The binder covered a surface made almost entirely of loops, where aromatic and aliphatic side chains lay among prolines, histidines and a few acidic residues. That surface belonged to a blue (type 1) copper domain-containing protein from Nitrososphaerota. Every structure described here, and every gain, loss or tie, was computed rather than measured.

Target sequence: MVVVSEPTTIVEPEPEAEPEPEAEPEPEAEPEPEAEPEPEAETSPMTLTISIPKGVGVPGCEETNECYSPYEISVAVGTTVTWINDDIAAHTVTSGNFPEHDGLFDSSIFMSGETFEITFSDARTFDYYCFVHPWMAGTVNVE

Starting minibinder, 70 residues: QRLYTYIIPPFDKDGNYSKLKFNITKELAEEIAETLKEFAKKNPEYGFEIFDEEKGEIVYAYSKNYFYLR

Predicted starting complex, target first:
Amino acid sequence: MVVVSEPTTIVEPEPEAEPEPEAEPEPEAEPEPEAEPEPEAETSPMTLTISIPKGVGVPGCEETNECYSPYEISVAVGTTVTWINDDIAAHTVTSGNFPEHDGLFDSSIFMSGETFEITFSDARTFDYYCFVHPWMAGTVNVE
Amino acid sequence: QRLYTYIIPPFDKDGNYSKLKFNITKELAEEIAETLKEFAKKNPEYGFEIFDEEKGEIVYAYSKNYFYLR
């Protein structure tokens, strides 16, 4: 004789077929109540311009932080910043701190009268410089 | 006429260097080389090379101590 108490007992599946009721625990799968629709218009359409002024292709402007003008700006997330090359020399906008490029952005060379723009989506500080004129530097604070 | 140019400064603080490529004319590459040469004369820990990728050669370079690390 080997065994065991076999499980002949049961049967009963049934019963709680009446779980009644609380068919309401799964709440609101569609909470279409965006009860406070915030107007998203205050951060996206802003634009600002940074000039690379005439004459910065030779050293000197870094002594007064005028190689990119303005030298340092603070903008909201979603702002588009445009650099315009108002100088006669070619320039770059290269993220990082010379001689390092951190890989976040680079305009490549752009010539007199050309522009480069970035729409900033991350709240952080970005330092940048001109890779071919290493004395030129600037900063964008995104908040 | 295109030139691909890269610049090799001394290593960054982590032992890496930055290398950028540009699609530029020979005349612009000469202007950049002259600018970087004058900078490197005043900052002897830096040098540069401008490499012509079509020819596979360095066409401009300067370093007081000459660090071709690549």

The binder's second strand laid L20, F22 and I24 across a patch that included target F131 and I109. Its first helix set L28, I32, T35, L36 and F39 against target A90, F98, V132, P134 and W135. Each round mutated the best design so far, the incumbent. Residues below belong to the binder unless marked as the target's.

## Round 1: P10K/L20Y

The takeaway for P10K/L20Y was that predicted binding deteriorated sharply. P10, on the first strand, had only grazed target P99, while L20 had rested against target D106 and F131. The variant could not be placed reliably on the target. Tyrosine may have crowded the leucine's site, but either mutation could have been responsible.

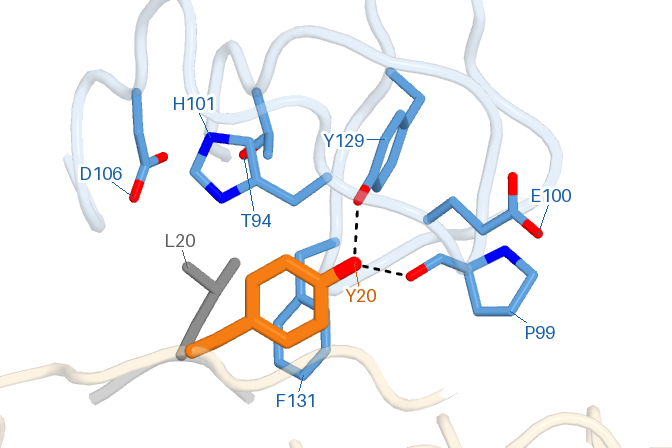
L20Y near target D106 and F131, with the old side chain gray, the new one orange and target residues blue. These views use one predicted model apiece and draw its polar contacts as dashes; only those that persist from model to model count as bonds in the text.

## Round 2: I32Y

Introduced into this binder, I32Y was a large setback for modelled binding. I32 had packed from the helix against target V132, and with tyrosine no dependable pose emerged. A bulky, polar-tipped ring probably fitted poorly where two aliphatic side chains had met.

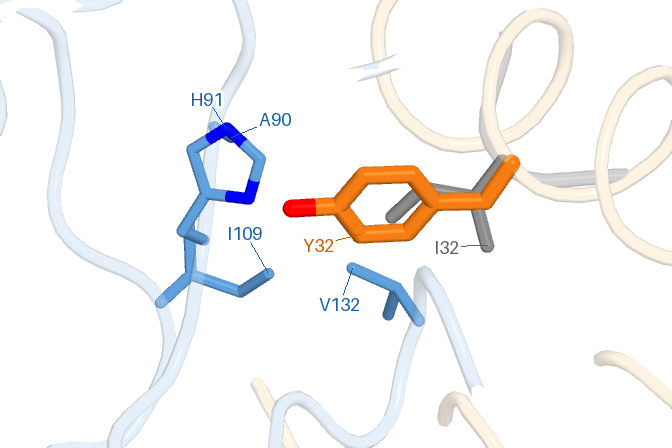
I32Y, overlaid on the earlier pose, near target A90, I109 and V132.

## Round 3: L20K/L36F

When L20K/L36F was introduced, the computed verdict for binding was severe impairment. L20 had met target D106 and F131, and helix residue L36 had met target V132 and P134. The variant's placement was uncertain, so there was no evidence that lysine paired with the nearby aspartate, and the effects of added charge and added bulk could not be separated.

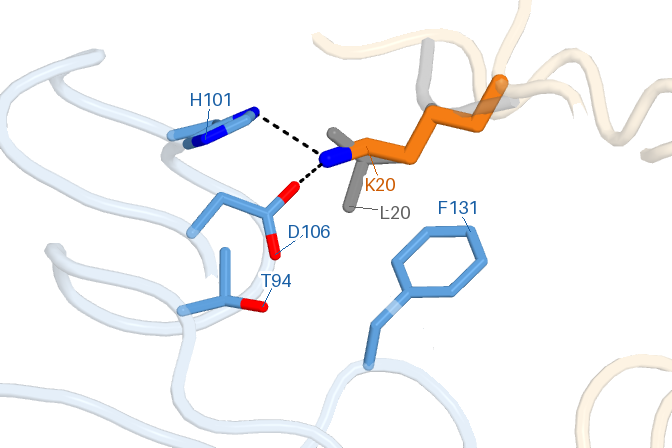
L20K among target T94, H101, D106 and F131.

## Round 4: F39V

The F39V variant was predicted to be a far weaker binder than the incumbent. F39 had reached from the helix to target F98, P134 and W135, a cluster of rings well suited to an aromatic partner. Valine gave no trustworthy pose, plausibly because it was too short to span them.

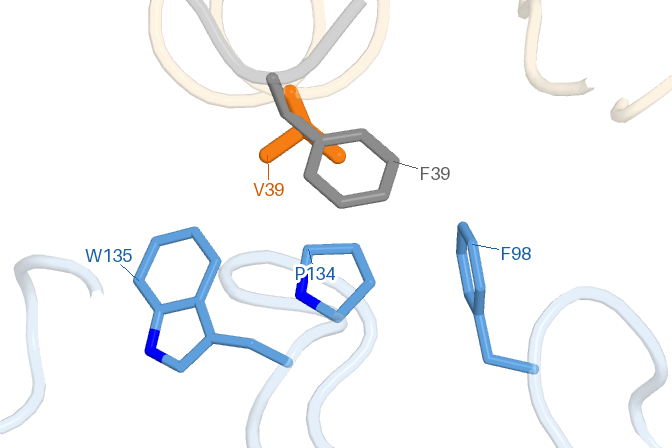
F39V beside target F98, P134 and W135.

## Round 5: T35I

Of the two, the incumbent and the T35I variant, the better predicted binder was probably the incumbent. T35 had leaned on target W135, and isoleucine kept that contact while adding target H133. However, I24 lost target I109 and L36 lost target V132, suggesting that the larger side chain disturbed packing elsewhere.

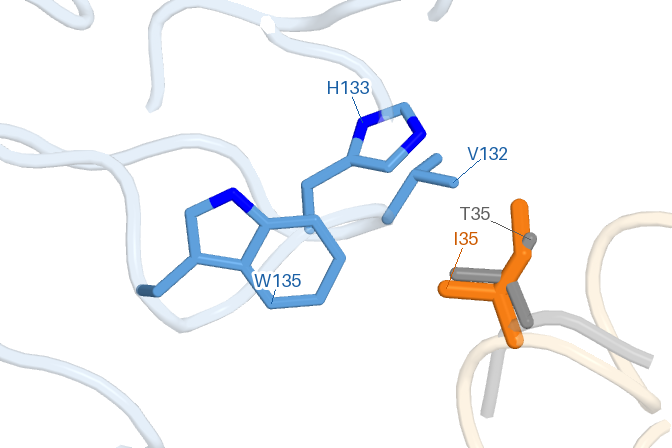
T35I near target V132, H133 and W135.

## Round 6: S18N

For S18N, the takeaway was a decline in computed binding. On the second strand, S18 had hydrogen-bonded to the backbone of target P99 and H101, whereas asparagine merely lay against target P99. I8 gained contacts with target F98 and P99, and L20 with target T94, but this packing apparently could not replace the small hydroxyl's bonds.

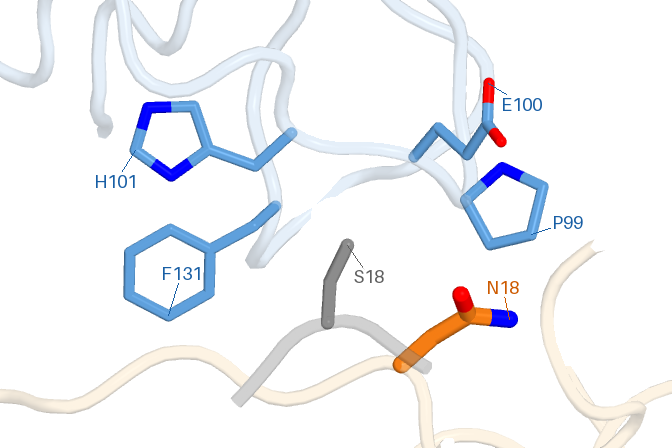
S18N beside target P99, E100 and H101.

## Round 7: I24R/I32K

In this binder, I24R/I32K was a major setback for predicted binding. The isoleucines had covered target I109 and V132, respectively, and their replacements left the complex poorly defined. Long, charged side chains likely suited these greasy partners badly, although neither mutation was tested alone.

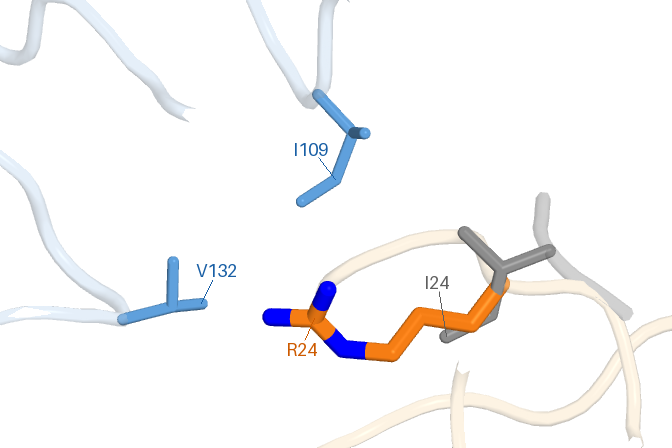
I24R, overlaid on the earlier pose, with target I109 and V132.

## Round 8: I32V

With I32V introduced, the verdict for modelled binding was heavy impairment. Removing just one carbon from the side chain that had touched target V132 left no reliable pose. Since tyrosine had also fared badly, the site seemed to need isoleucine's size and shape as well as its hydrophobicity.

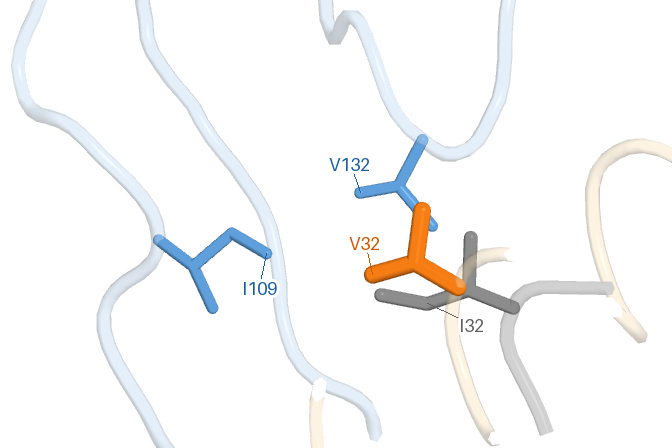
I32V near target I109 and V132.

## Round 9: I32R/F39R

The I32R/F39R variant was expected to bind far more weakly than the incumbent. Arginines replaced the helix's nonpolar contacts with target V132 and with target F98, P134 and W135, and no clear binding mode remained. The cost of burying charge was a likely cause, though both positions had already proved sensitive to uncharged replacements.

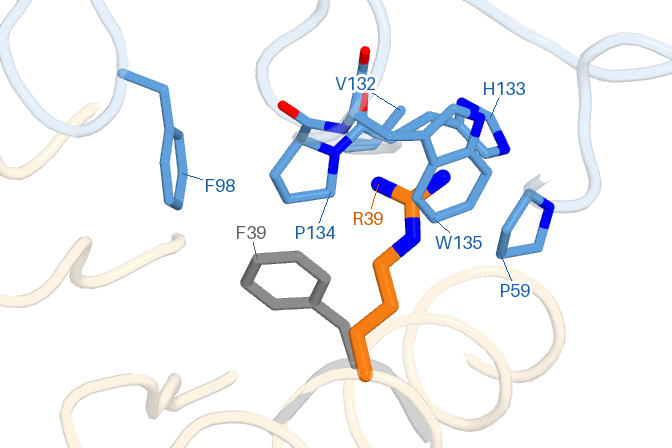
F39R, overlaid on the earlier pose, near target F98, P134 and W135.

## Round 10: I7Y/P10V

Between the incumbent and I7Y/P10V, the better predicted binder was the variant, by a wide margin, and it became the new incumbent. Where proline had only brushed target P99, V10 packed against target H101 and F131. Position 7, also on the first strand, made no consistent target contact before or after. The pose shifted, and F22 lost target T92. Valine favors strands and may have supplied useful nonpolar packing, but the credit belonged to the pair.

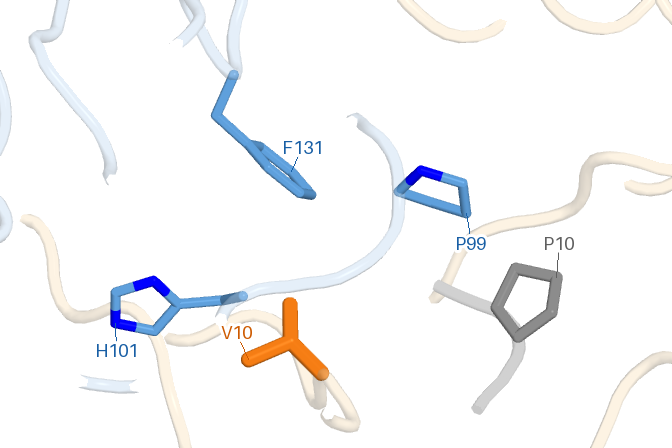
P10V near target P99, H101 and F131, with the old binder overlaid on the new pose.

## Round 11: E27S

The takeaway for E27S was that predicted binding held about steady. Neither glutamate nor serine at this helix position kept in touch with the target, which may explain the tolerance despite a shift in pose. The mutation was not carried forward.

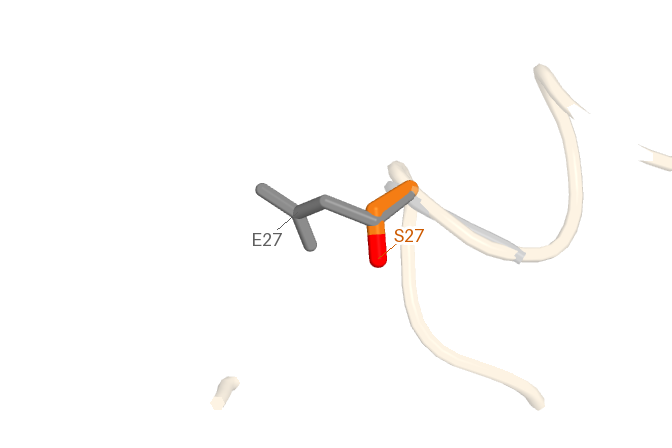
E27S, with no target residue close enough to be drawn.

## Round 12: D12Y/F39M

Introduced into the incumbent, D12Y/F39M was a serious setback for computed binding. D12, on the first strand, had skimmed target E100, H101 and D102, while F39 had pressed on target F98 and P134. The new contacts could not be established. Flexible methionine may have been a poor substitute for a flat ring, but D12Y could also have contributed.

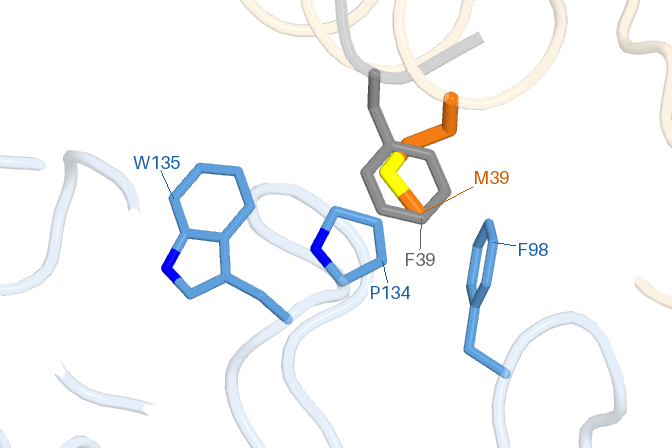
F39M beside target F98, P134 and W135.

## Round 13: V10Q/L20Y

Once V10Q/L20Y was introduced, the predicted verdict for binding was strong impairment. V10 and L20 had shared target H101 and F131, with L20 also reaching target T94 and D106. The variant had no convincing pose, perhaps because larger, more polar side chains disrupted that shared patch. L20Y had now appeared in two losing pairs, though never alone.

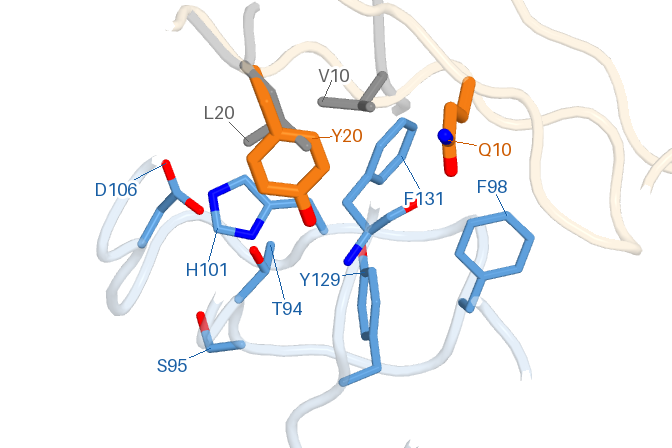
V10Q/L20Y, overlaid on the earlier pose, near target T94, H101, D106 and F131.

## Round 14: P9E

The P9E variant was modelled as a stronger binder than the incumbent and took its place. Neither proline nor glutamate at this first-strand position contacted the target consistently. The pose shifted, and Y46, on the third strand, lost target P99. These contacts did not explain the gain, although removing proline may have relaxed the strand.

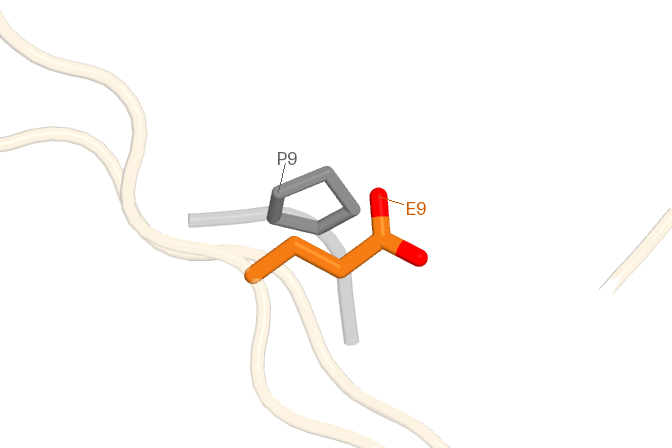
P9E, with the old binder overlaid on the new pose and no target residue near enough to be drawn.

## Round 15: F11Y/F39W

Of the incumbent and the F11Y/F39W variant, neither was clearly the better predicted binder, so the incumbent stayed. First-strand position 11 grazed target P99 with either ring. W39 kept the phenylalanine's contacts with target P134 and W135 but not target F98, suggesting that another large aromatic could serve here, at least alongside F11Y.

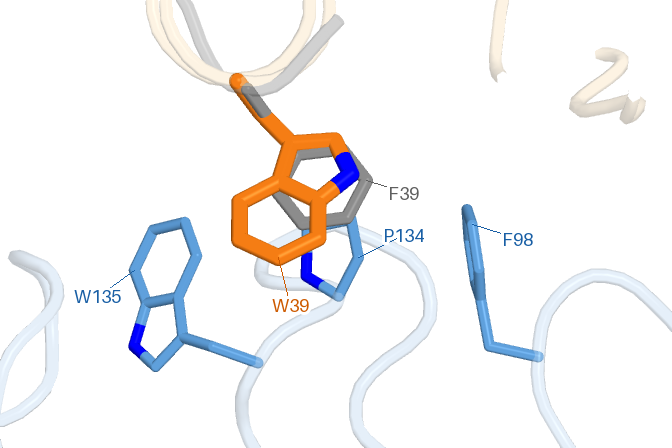
F39W beside target F98, P134 and W135.

## Round 16: S18M/I24W

The takeaway for S18M/I24W was a steep fall in expected binding. S18 had hydrogen-bonded to the backbone of target P99 through both its own backbone and its side chain, while nestling against target E100 and H101. I24 had covered target I109. The variant could not be positioned with confidence; the lost hydroxyl and the extra bulk at either site were all plausible causes.

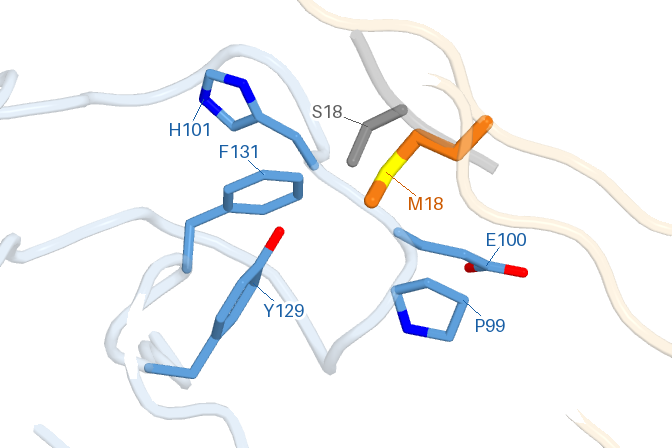
S18M near target P99, E100 and H101.

## Round 17: D12M/F22L

Introduced into this binder, D12M/F22L was a large setback for predicted binding. Position 12 lay against target P99 before and after. F22 had spanned target S108, I109 and F131, but leucine reached only target I109. S18 lost its backbone-to-backbone bond with target P99 and traded packing on target H101 for a hydrogen bond to that residue's backbone, while Y46 regained target P99. The missing ring may have loosened the strand, though F22L was not tested alone.

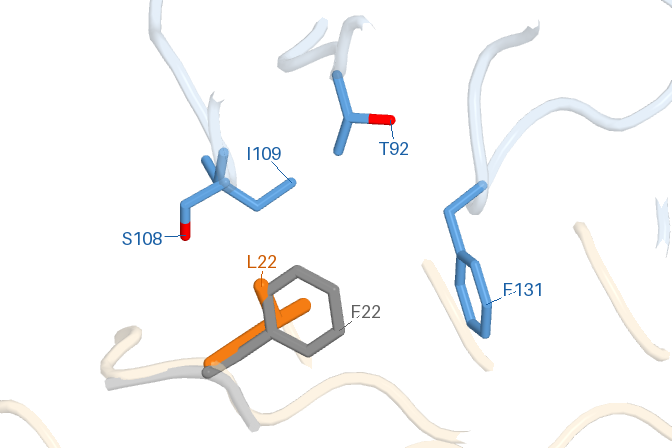
F22L among target T92, S108, I109 and F131.

## The resulting design

The best design carried I7Y/P9E/P10V. It had a confidently modelled interface and was predicted to bind far better than the starting minibinder.

Final sequence: QRLYTYYIEVFDKDGNYSKLKFNITKELAEEIAETLKEFAKKNPEYGFEIFDEEKGEIVYAYSKNYFYLR

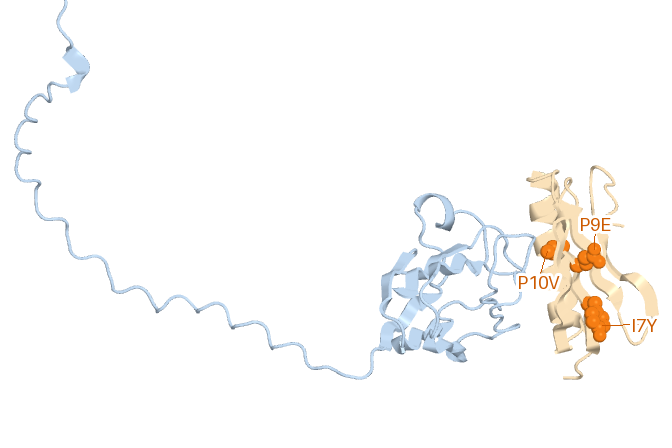
The final complex, with the target pale blue, the binder pale orange and the I7Y/P9E/P10V side chains as orange spheres.

The predictions favored closely fitted nonpolar packing beside a small polar anchor. On the strands, that meant V10, L20 and aromatic F22 around target F131, I24 on target I109, and S18 hydrogen-bonded to the backbone of target P99. Of these, only position 18 was tested alone. They also favored glutamate over proline at position 9, despite its lack of steady target contact.

On the helix, they favored isoleucine at 32 against target V132, a large aromatic at 39 against target P134 and W135, and probably threonine over isoleucine at 35, with L36 left in place. The changes to avoid were resizing I32, shrinking F39, replacing the hydroxyl of S18 with a longer side chain and, on the evidence of paired mutations, putting charge into the hydrophobic contacts.